# Fitting a minibinder to an S4 domain-containing protein

This site asks one small binder to meet two kinds of chemistry: an oily, aromatic patch, and strands and loops that offer acidic side chains and backbone hydrogen bonds. The target is an RNA-binding S4 domain-containing protein from Bursaphelenchus, and the binder has 69 residues in three helices. All structures and effects on binding are computed, not measured.

Target sequence: MSRSFLSNLFLPQTSKFRYYAKEVEFSVPKEITIKVPSRRLDTVLKRTSNIGTTALEKSLSRGLIRVNYEVFNKKSYNVEPGDIIELWLAPLQDNVDLAKVHNVEVVDYEIKPDNYHILVQVDKELVVQNWRREEV

Starting binder: NEQEERDEALLNAAYLAMRLHQISPSEELIQEAMALVEAATGEKYKNQAQRYANQTKKLMKVYRKKKAQ

A model of the two together, with the target as the first chain:
Amino acid sequence: MSRSFLSNLFLPQTSKFRYYAKEVEFSVPKEITIKVPSRRLDTVLKRTSNIGTTALEKSLSRGLIRVNYEVFNKKSYNVEPGDIIELWLAPLQDNVDLAKVHNVEVVDYEIKPDNYHILVQVDKELVVQNWRREEV
Amino acid sequence: NEQEERDEALLNAAYLAMRLHQISPSEELIQEAMALVEAATGEKYKNQAQRYANQTKKLMKVYRKKKAQ
Repeated sequence: MSRSFLSNLFLPQTSKFRYYAKEVEFSVPKEITIKVPSRRLDTVLKRTSNIGTTALEKSLSRGLIRVNYEVFNKKSYNVEPGDIIELWLAPLQDNVDLAKVHNVEVVDYEIKPDNYHILVQVDKELVVQNWRREEV
Repeated sequence: NEQEERDEALLNAAYLAMRLHQISPSEELIQEAMALVEAATGEKYKNQAQRYANQTKKLMKVYRKKKAQ
């Protein structure tokens, strides 16, 4: 192992990475298939996070939902492979500049006679920069 | 095989670079993720590489939009 391409790519960033890695729990997302009647954003979020319709509507209006790293409020948006969906949960306990989000990556989907089979990767508590502190 | 193991490592490193960017935004991390994805050219992980390429492009777009404001 003469060299790691990661160590070469991160040389100026390694101390910054190690600092944030101490404060951040890195997890591996779980890959699951959901069987749903539509590819709508609201349908996917309800199935992957158990959020109810009222809470989902509040989350949309409060800027708690991002699609592809931008705040997004169209519940009828049909997800596409490669989409990243984030639901803001809470600031990180010891660092309010970070937040825990429910993260869903749409991997692919199949159209079935009665429904869609959507392959997703879910991380229920991914840590990201707290975008709610950026909304001003 | 050796190509598949290399591609998996490249894509894992690209994922890590994107995750670090999401915690502490850095154009260099997005650029590194893009380069790592481009290097993963084998068939086994082709779909994952396409998803990560799309994700890095989305991250760069959002990052540059913020810098322009």

Each design is compared with the parent, the best binder so far. Residues belong to the binder unless marked as the target's.

## The aromatic patch and the acidic rim

Problem: A13 touches target F5, L16 target F17 and F26, and E32 target F10. Do A13F, L16F and E32K bring stronger binding?

Solution: No; predicted binding roughly matches the parent, which stays. F13 meets target L9 and F10, F16 keeps target F26, and K32 loses contact, so gains may offset losses.

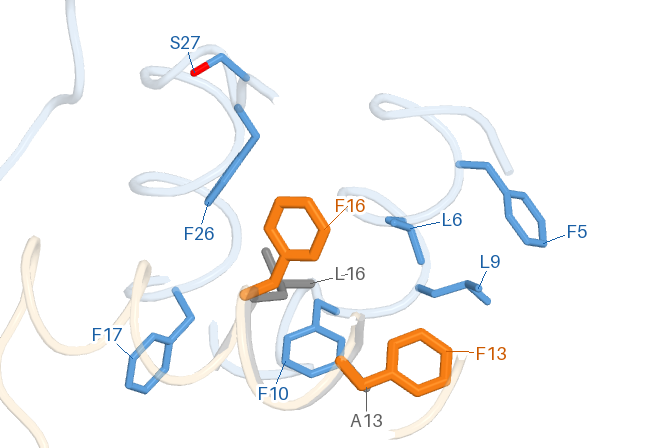
L16F and A13F near target F10 and F26, with old side chains gray, new ones orange and target residues blue. Each close-up shows one of several predicted models, with close polar atoms joined by dashes; the discussion ignores those that don't recur across predictions.

Problem: I23 nestles among target Y20, V24, F26 and L98, S26 has no steady partner, and L59 touches target Y69. Is binding diminished by I23F, S26K and L59F?

Solution: Yes, greatly, in the prediction. The binder shifts, F23 misses target Y20 and F26, and R19 loses target L126 and V127. The ring may fit poorly in isoleucine's place.

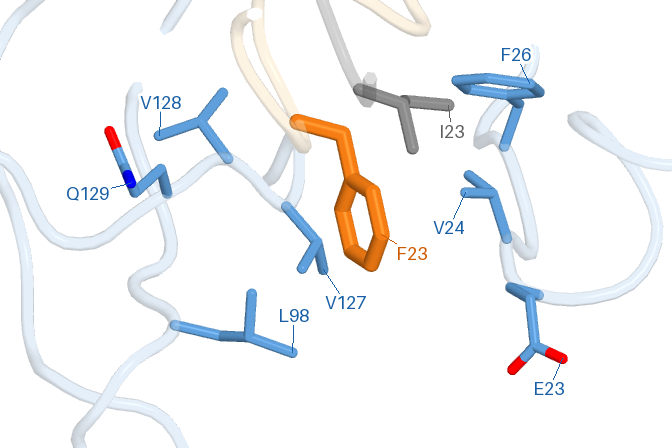
I23F near target V24, F26 and L98.

Problem: N12 has no steady partner, while K65 and K66 form salt bridges with target E70 and E134. Should we expect N12R, K65R and K66R to improve the binder?

Solution: Yes, improvement is expected, and all three carry forward. R65 keeps its bridge, but R12 and R66 hold nothing steadily. L20 gains target Y20, though the contacts do not clearly explain the improvement.

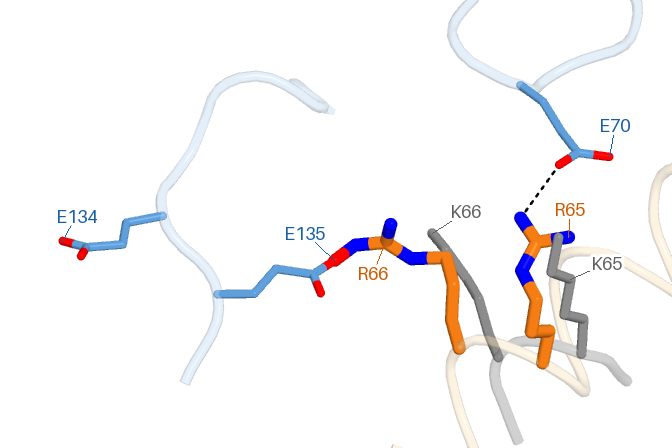
K66R and K65R near target E70 and E134.

Problem: L20 rests on target F17 and Y20, E32 grazes target L9, and Q55 hydrogen-bonds to target G82 and E105. Do L20F, E32G and Q55A leave binding intact?

Solution: No, predicted binding is severely impaired, and no reliable complex emerges. Alanine cannot make glutamine's side-chain bonds, and glycine may loosen helix 2.

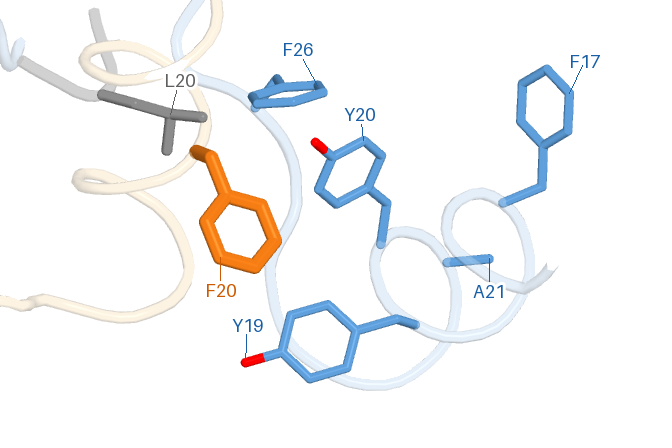
L20F near target F17 and Y20.

Problem: E32 grazes target L9, L59 touches target Y69, and R65 pairs with target E70. Do E32T, L59W and R65H strengthen binding?

Solution: No, modelled binding weakens sharply, leaving the binder's placement uncertain. Tryptophan may crowd the interface, and mostly neutral histidine probably forfeits the salt bridge.

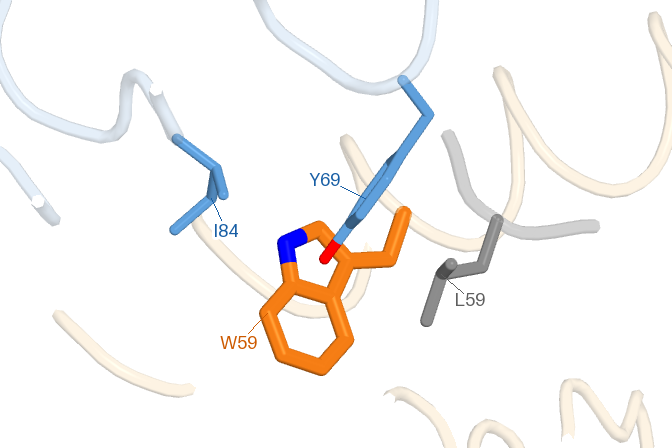
L59W near target Y69 and I84.

Problem: A13 now touches target F10, E32 grazes target L9, and R66 lacks a partner. Is binding diminished by A13Y, E32V and R66G?

Solution: Yes, a large loss is predicted. Y13 reaches target F5, but the binder shifts and V62 leaves target E70. Valine and glycine may both destabilize their helices.

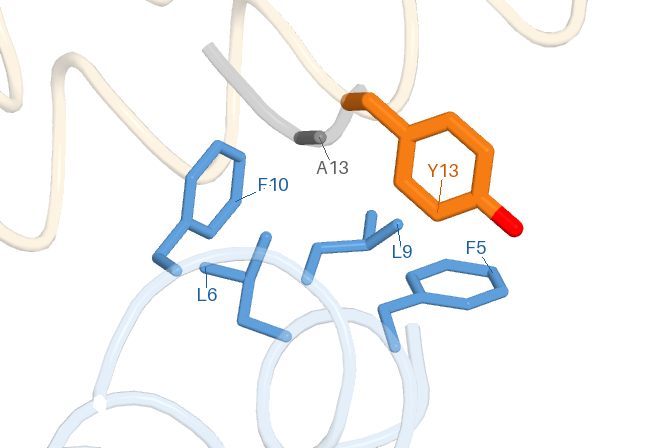
A13Y near target F5 and F10.

Problem: L16 touches target F17, R19 lies against target L126, and E32 grazes target L9. Should we expect improvement from L16M, R19H and E32M?

Solution: No, expect a decline. H19 hydrogen-bonds to target Y20 and V127, but M16 only brushes target F26, and I23 loses target L98 as the binder moves. Lost packing may outweigh the new bonds.

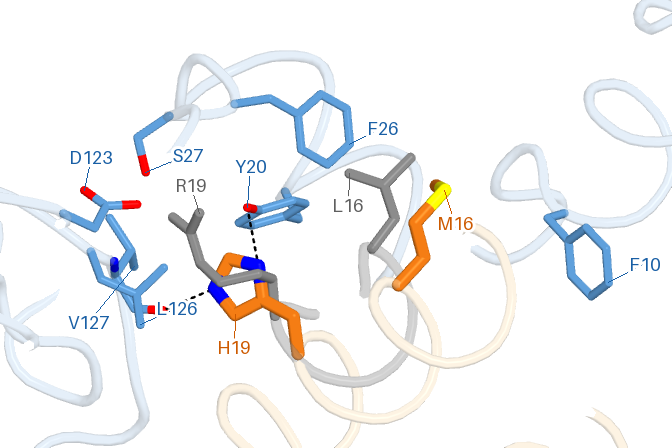
R19H and L16M near target Y20, F26 and V127.

## Helix 3 and positions beside the interface

Problem: Q55 lies on target I84 and bonds to target G82 and E105, while A39 and R66 lack partners. Do A39Y, Q55T and R66Y leave binding intact?

Solution: No, they badly impair predicted binding. Y39 finds target R3 in a shifted complex, but T55 holds nothing, perhaps because threonine is too short.

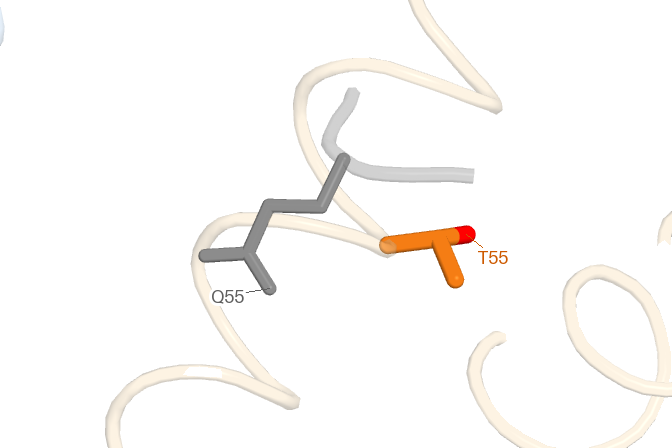
Q55T, with the old binder laid onto the new pose.

Problem: A39 lacks a partner, Y52 brushes target E105, and R65 pairs with target E70. Do A39I, Y52K and R65H bring stronger binding?

Solution: No, computed binding is far weaker, with no dependable arrangement. R65H again accompanies a collapse, which makes it a suspect without isolating it.

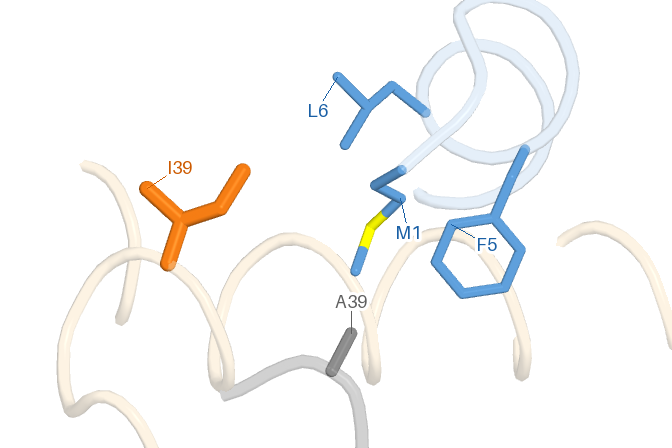
A39I, overlaid on the earlier pose, near target M1, F5 and L6.

Problem: A17, T41 and R66 have no lasting target contacts. Is binding diminished by A17L, T41K and R66K?

Solution: No; predicted binding is enhanced, and this design becomes the parent. K66 regains its bridge to target E134 despite the like charge of target R66 nearby. That may help, although an earlier design improved while losing it. L17 and K41 make no steady contact and could act through the fold.

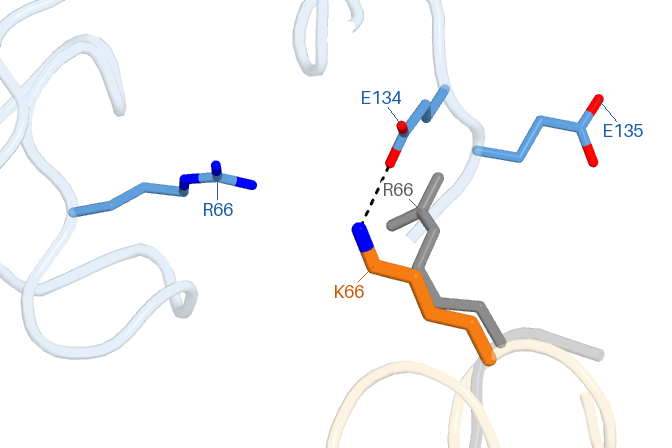
Binder R66K near target R66 and E134.

Problem: L20 rests on target F17, while M18 and Q31 lack partners. Should we expect M18F, L20E and Q31E to improve the binder?

Solution: No, expect a steep decline. E20 only skims target M1 and Y20, the binder shifts, and I23 and S24 leave target Y20. A charge probably suits this oily patch poorly, but the other replacements may contribute.

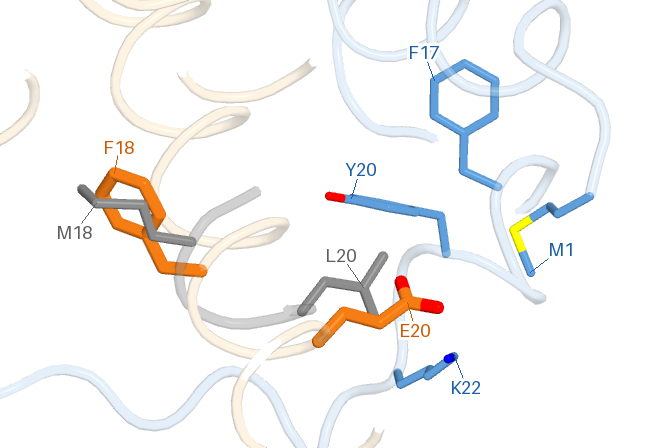
L20E and M18F near target F17 and Y20.

Problem: K66 pairs with target E134, while M18 and Q31 lack partners. Do M18F, Q31E and K66R leave binding intact?

Solution: No, modelled binding suffers greatly. Binder R66 bonds to the backbone of target Y69 instead, and R19 and Q55 lose their former hydrogen bonds. Since an earlier parent carried R66, suspicion falls on the recurring M18F and Q31E.

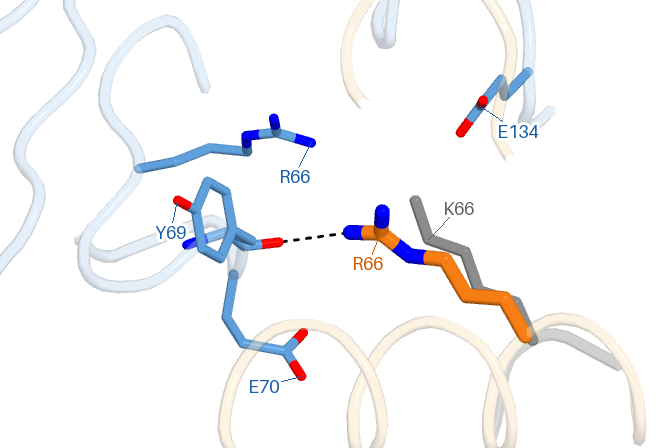
Binder K66R near target R66, Y69 and E134.

## The acidic strands and their surroundings

Problem: R51 pairs with target E105, K58 engages target N68, Y69 and D83, and L59 touches target Y69. Do R51Q, K58H and L59I strengthen binding?

Solution: No, predicted binding weakens drastically, and the binder cannot be placed reliably. Removing positive charges that face target acids is a plausible cause.

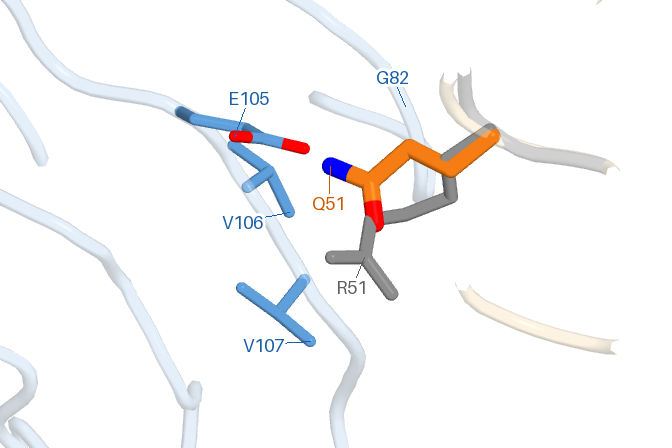
R51Q, overlaid on the earlier pose, near target E105 and V107.

Problem: A9 grazes target M1, S24 touches target Y20, and K58 engages target N68, Y69 and D83. Is binding diminished by A9R, S24E and K58R?

Solution: No, computed binding is about the same, and the parent stays. R58 keeps target N68 and Y69 and trades the salt bridge for a backbone bond to target G82. R9 gains target F5 while E24 leaves target Y20, so the changes may balance.

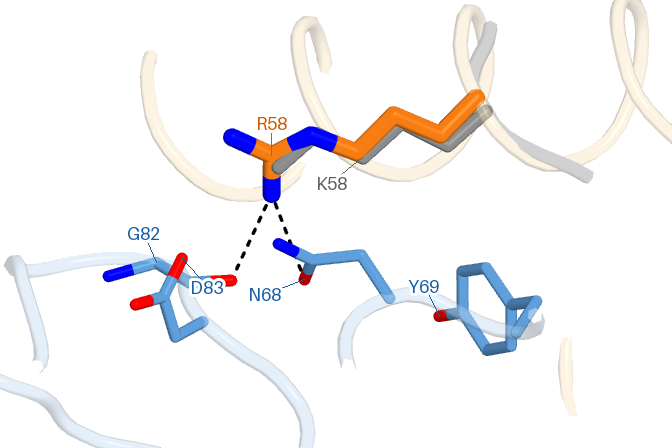
K58R near target N68, Y69, G82 and D83.

Problem: R51 and Q55 both engage target G82 and E105, and R65 pairs with target E70. Should we expect improvement from R51W, Q55R and R65Y?

Solution: No, expect a large decline, with no trustworthy complex. Aromatic rings cannot replace salt bridges, which may explain the loss.

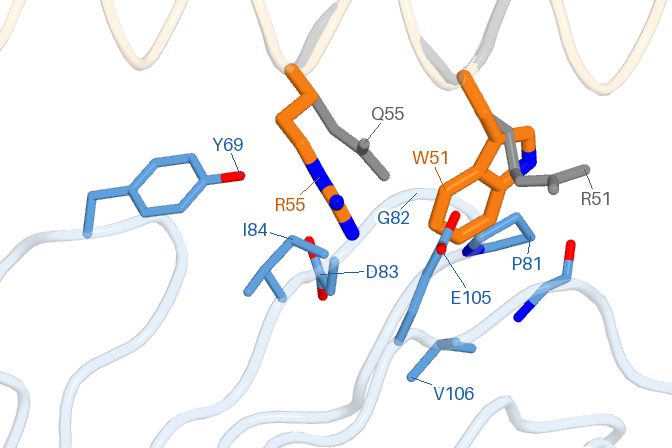
R51W and Q55R, overlaid on the earlier pose, near target I84 and E105.

Problem: R65 pairs with target E70, while L17 and Q69 lack partners. Do L17V, R65K and Q69E leave binding intact?

Solution: No, they impair predicted binding. K65 keeps the bridge and V17 grazes target P12, but R19 and Q55 lose their bonds to the target backbone. The result fits a preference for L17 or R65 without separating them.

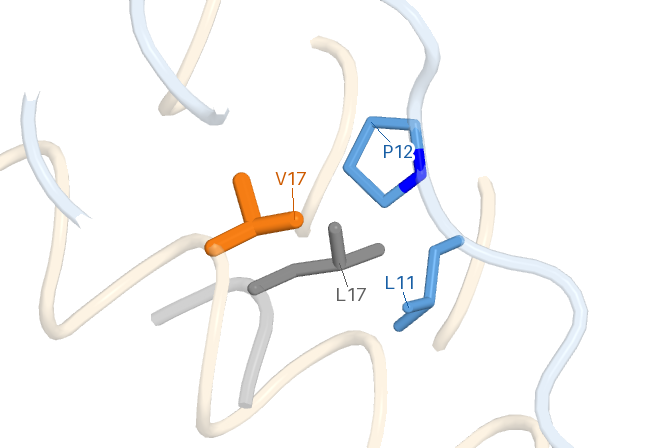
L17V near target L11 and P12.

Problem: L10 touches target F5, P25 rests on target Q129, and R65 pairs with target E70. Do L10Y, P25E and R65W bring stronger binding?

Solution: No, modelled binding is much weaker. The binder shifts, and although E25 keeps target Q129, Y10 and W65 hold nothing steadily. The lost packing and salt bridge may both matter.

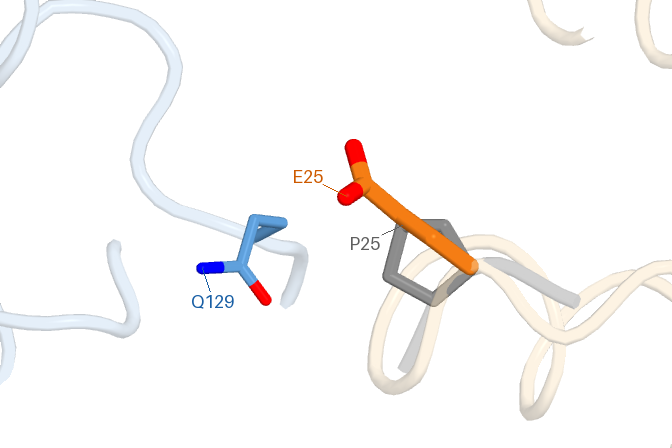
P25E near target Q129.

Problem: R51 and Q55 engage target E105, and L59 touches target Y69. Is binding diminished by R51S, Q55F and L59Y?

Solution: Yes, severely, in the prediction, and no convincing placement remains. The replacements probably strip target E105 of its partners and crowd the surface with rings.

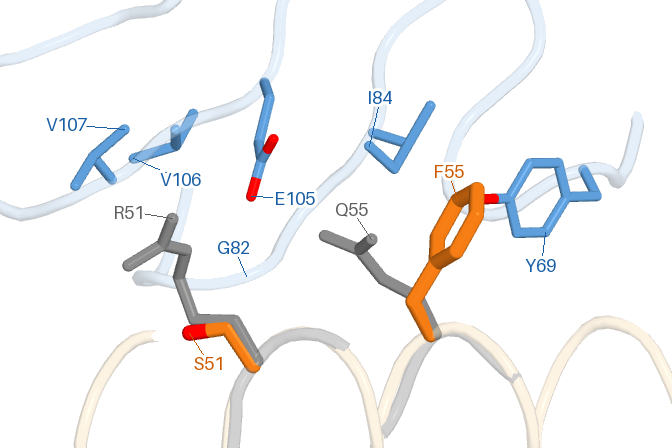
Q55F and R51S, overlaid on the earlier pose, near target I84 and E105.

Problem: R51 pairs with target E105 and lies on target G82 and V107, while E28 and Q69 lack partners. Do E28R, R51E and Q69N leave binding intact?

Solution: No, predicted binding is badly impaired, and the complex is uncertain. Repulsion between E51 and target E105 is the likeliest reason, though R51E is not tested alone.

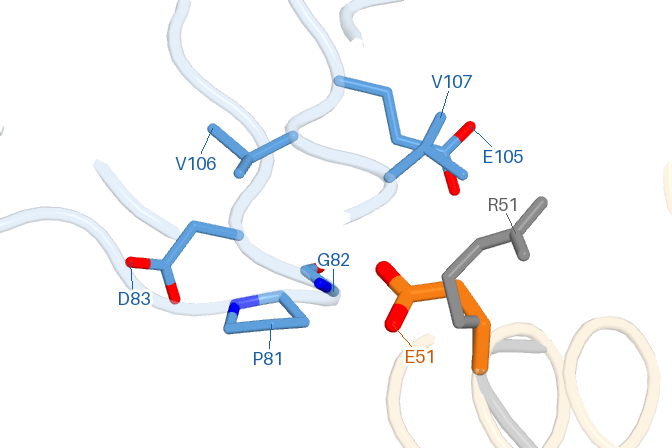
R51E, overlaid on the earlier pose, near target D83 and E105.

## The whole interface

The best design carries N12R, A17L, T41K and K65R, with position 66 back at lysine. It is predicted to bind far better than the starting binder, through a confidently modelled interface.

Final binder: NEQEERDEALLRAAYLLMRLHQISPSEELIQEAMALVEAAKGEKYKNQAQRYANQTKKLMKVYRRKKAQ

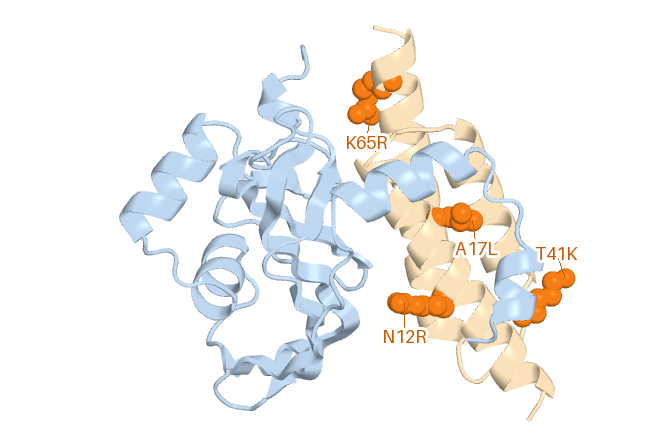
The final complex, with the target pale blue, the binder pale orange and side chains that differ from the start as orange spheres.

On helix 1, the predictions favor aliphatic side chains against the aromatic patch: L10 on target F5, L20 on target F17, and I23 among target Y20, V24, F26 and L98. Alongside them, R19 and Q22 bond to the backbone of target V127 and Q129.

On helix 3, they favor positive charges facing acids: R51 at target E105, lysine or arginine at 58 near target D83, R65 at target E70 and, less certainly, K66 at target E134. Q55 supplies hydrogen bonds, and L59 covers target Y69.

They disfavor designs that remove the positive charge at 51 or 65, replace Q55, put an acid at 20, or add rings at 20, 23 or 59. Because replacements always come in groups, each single-position preference remains an inference.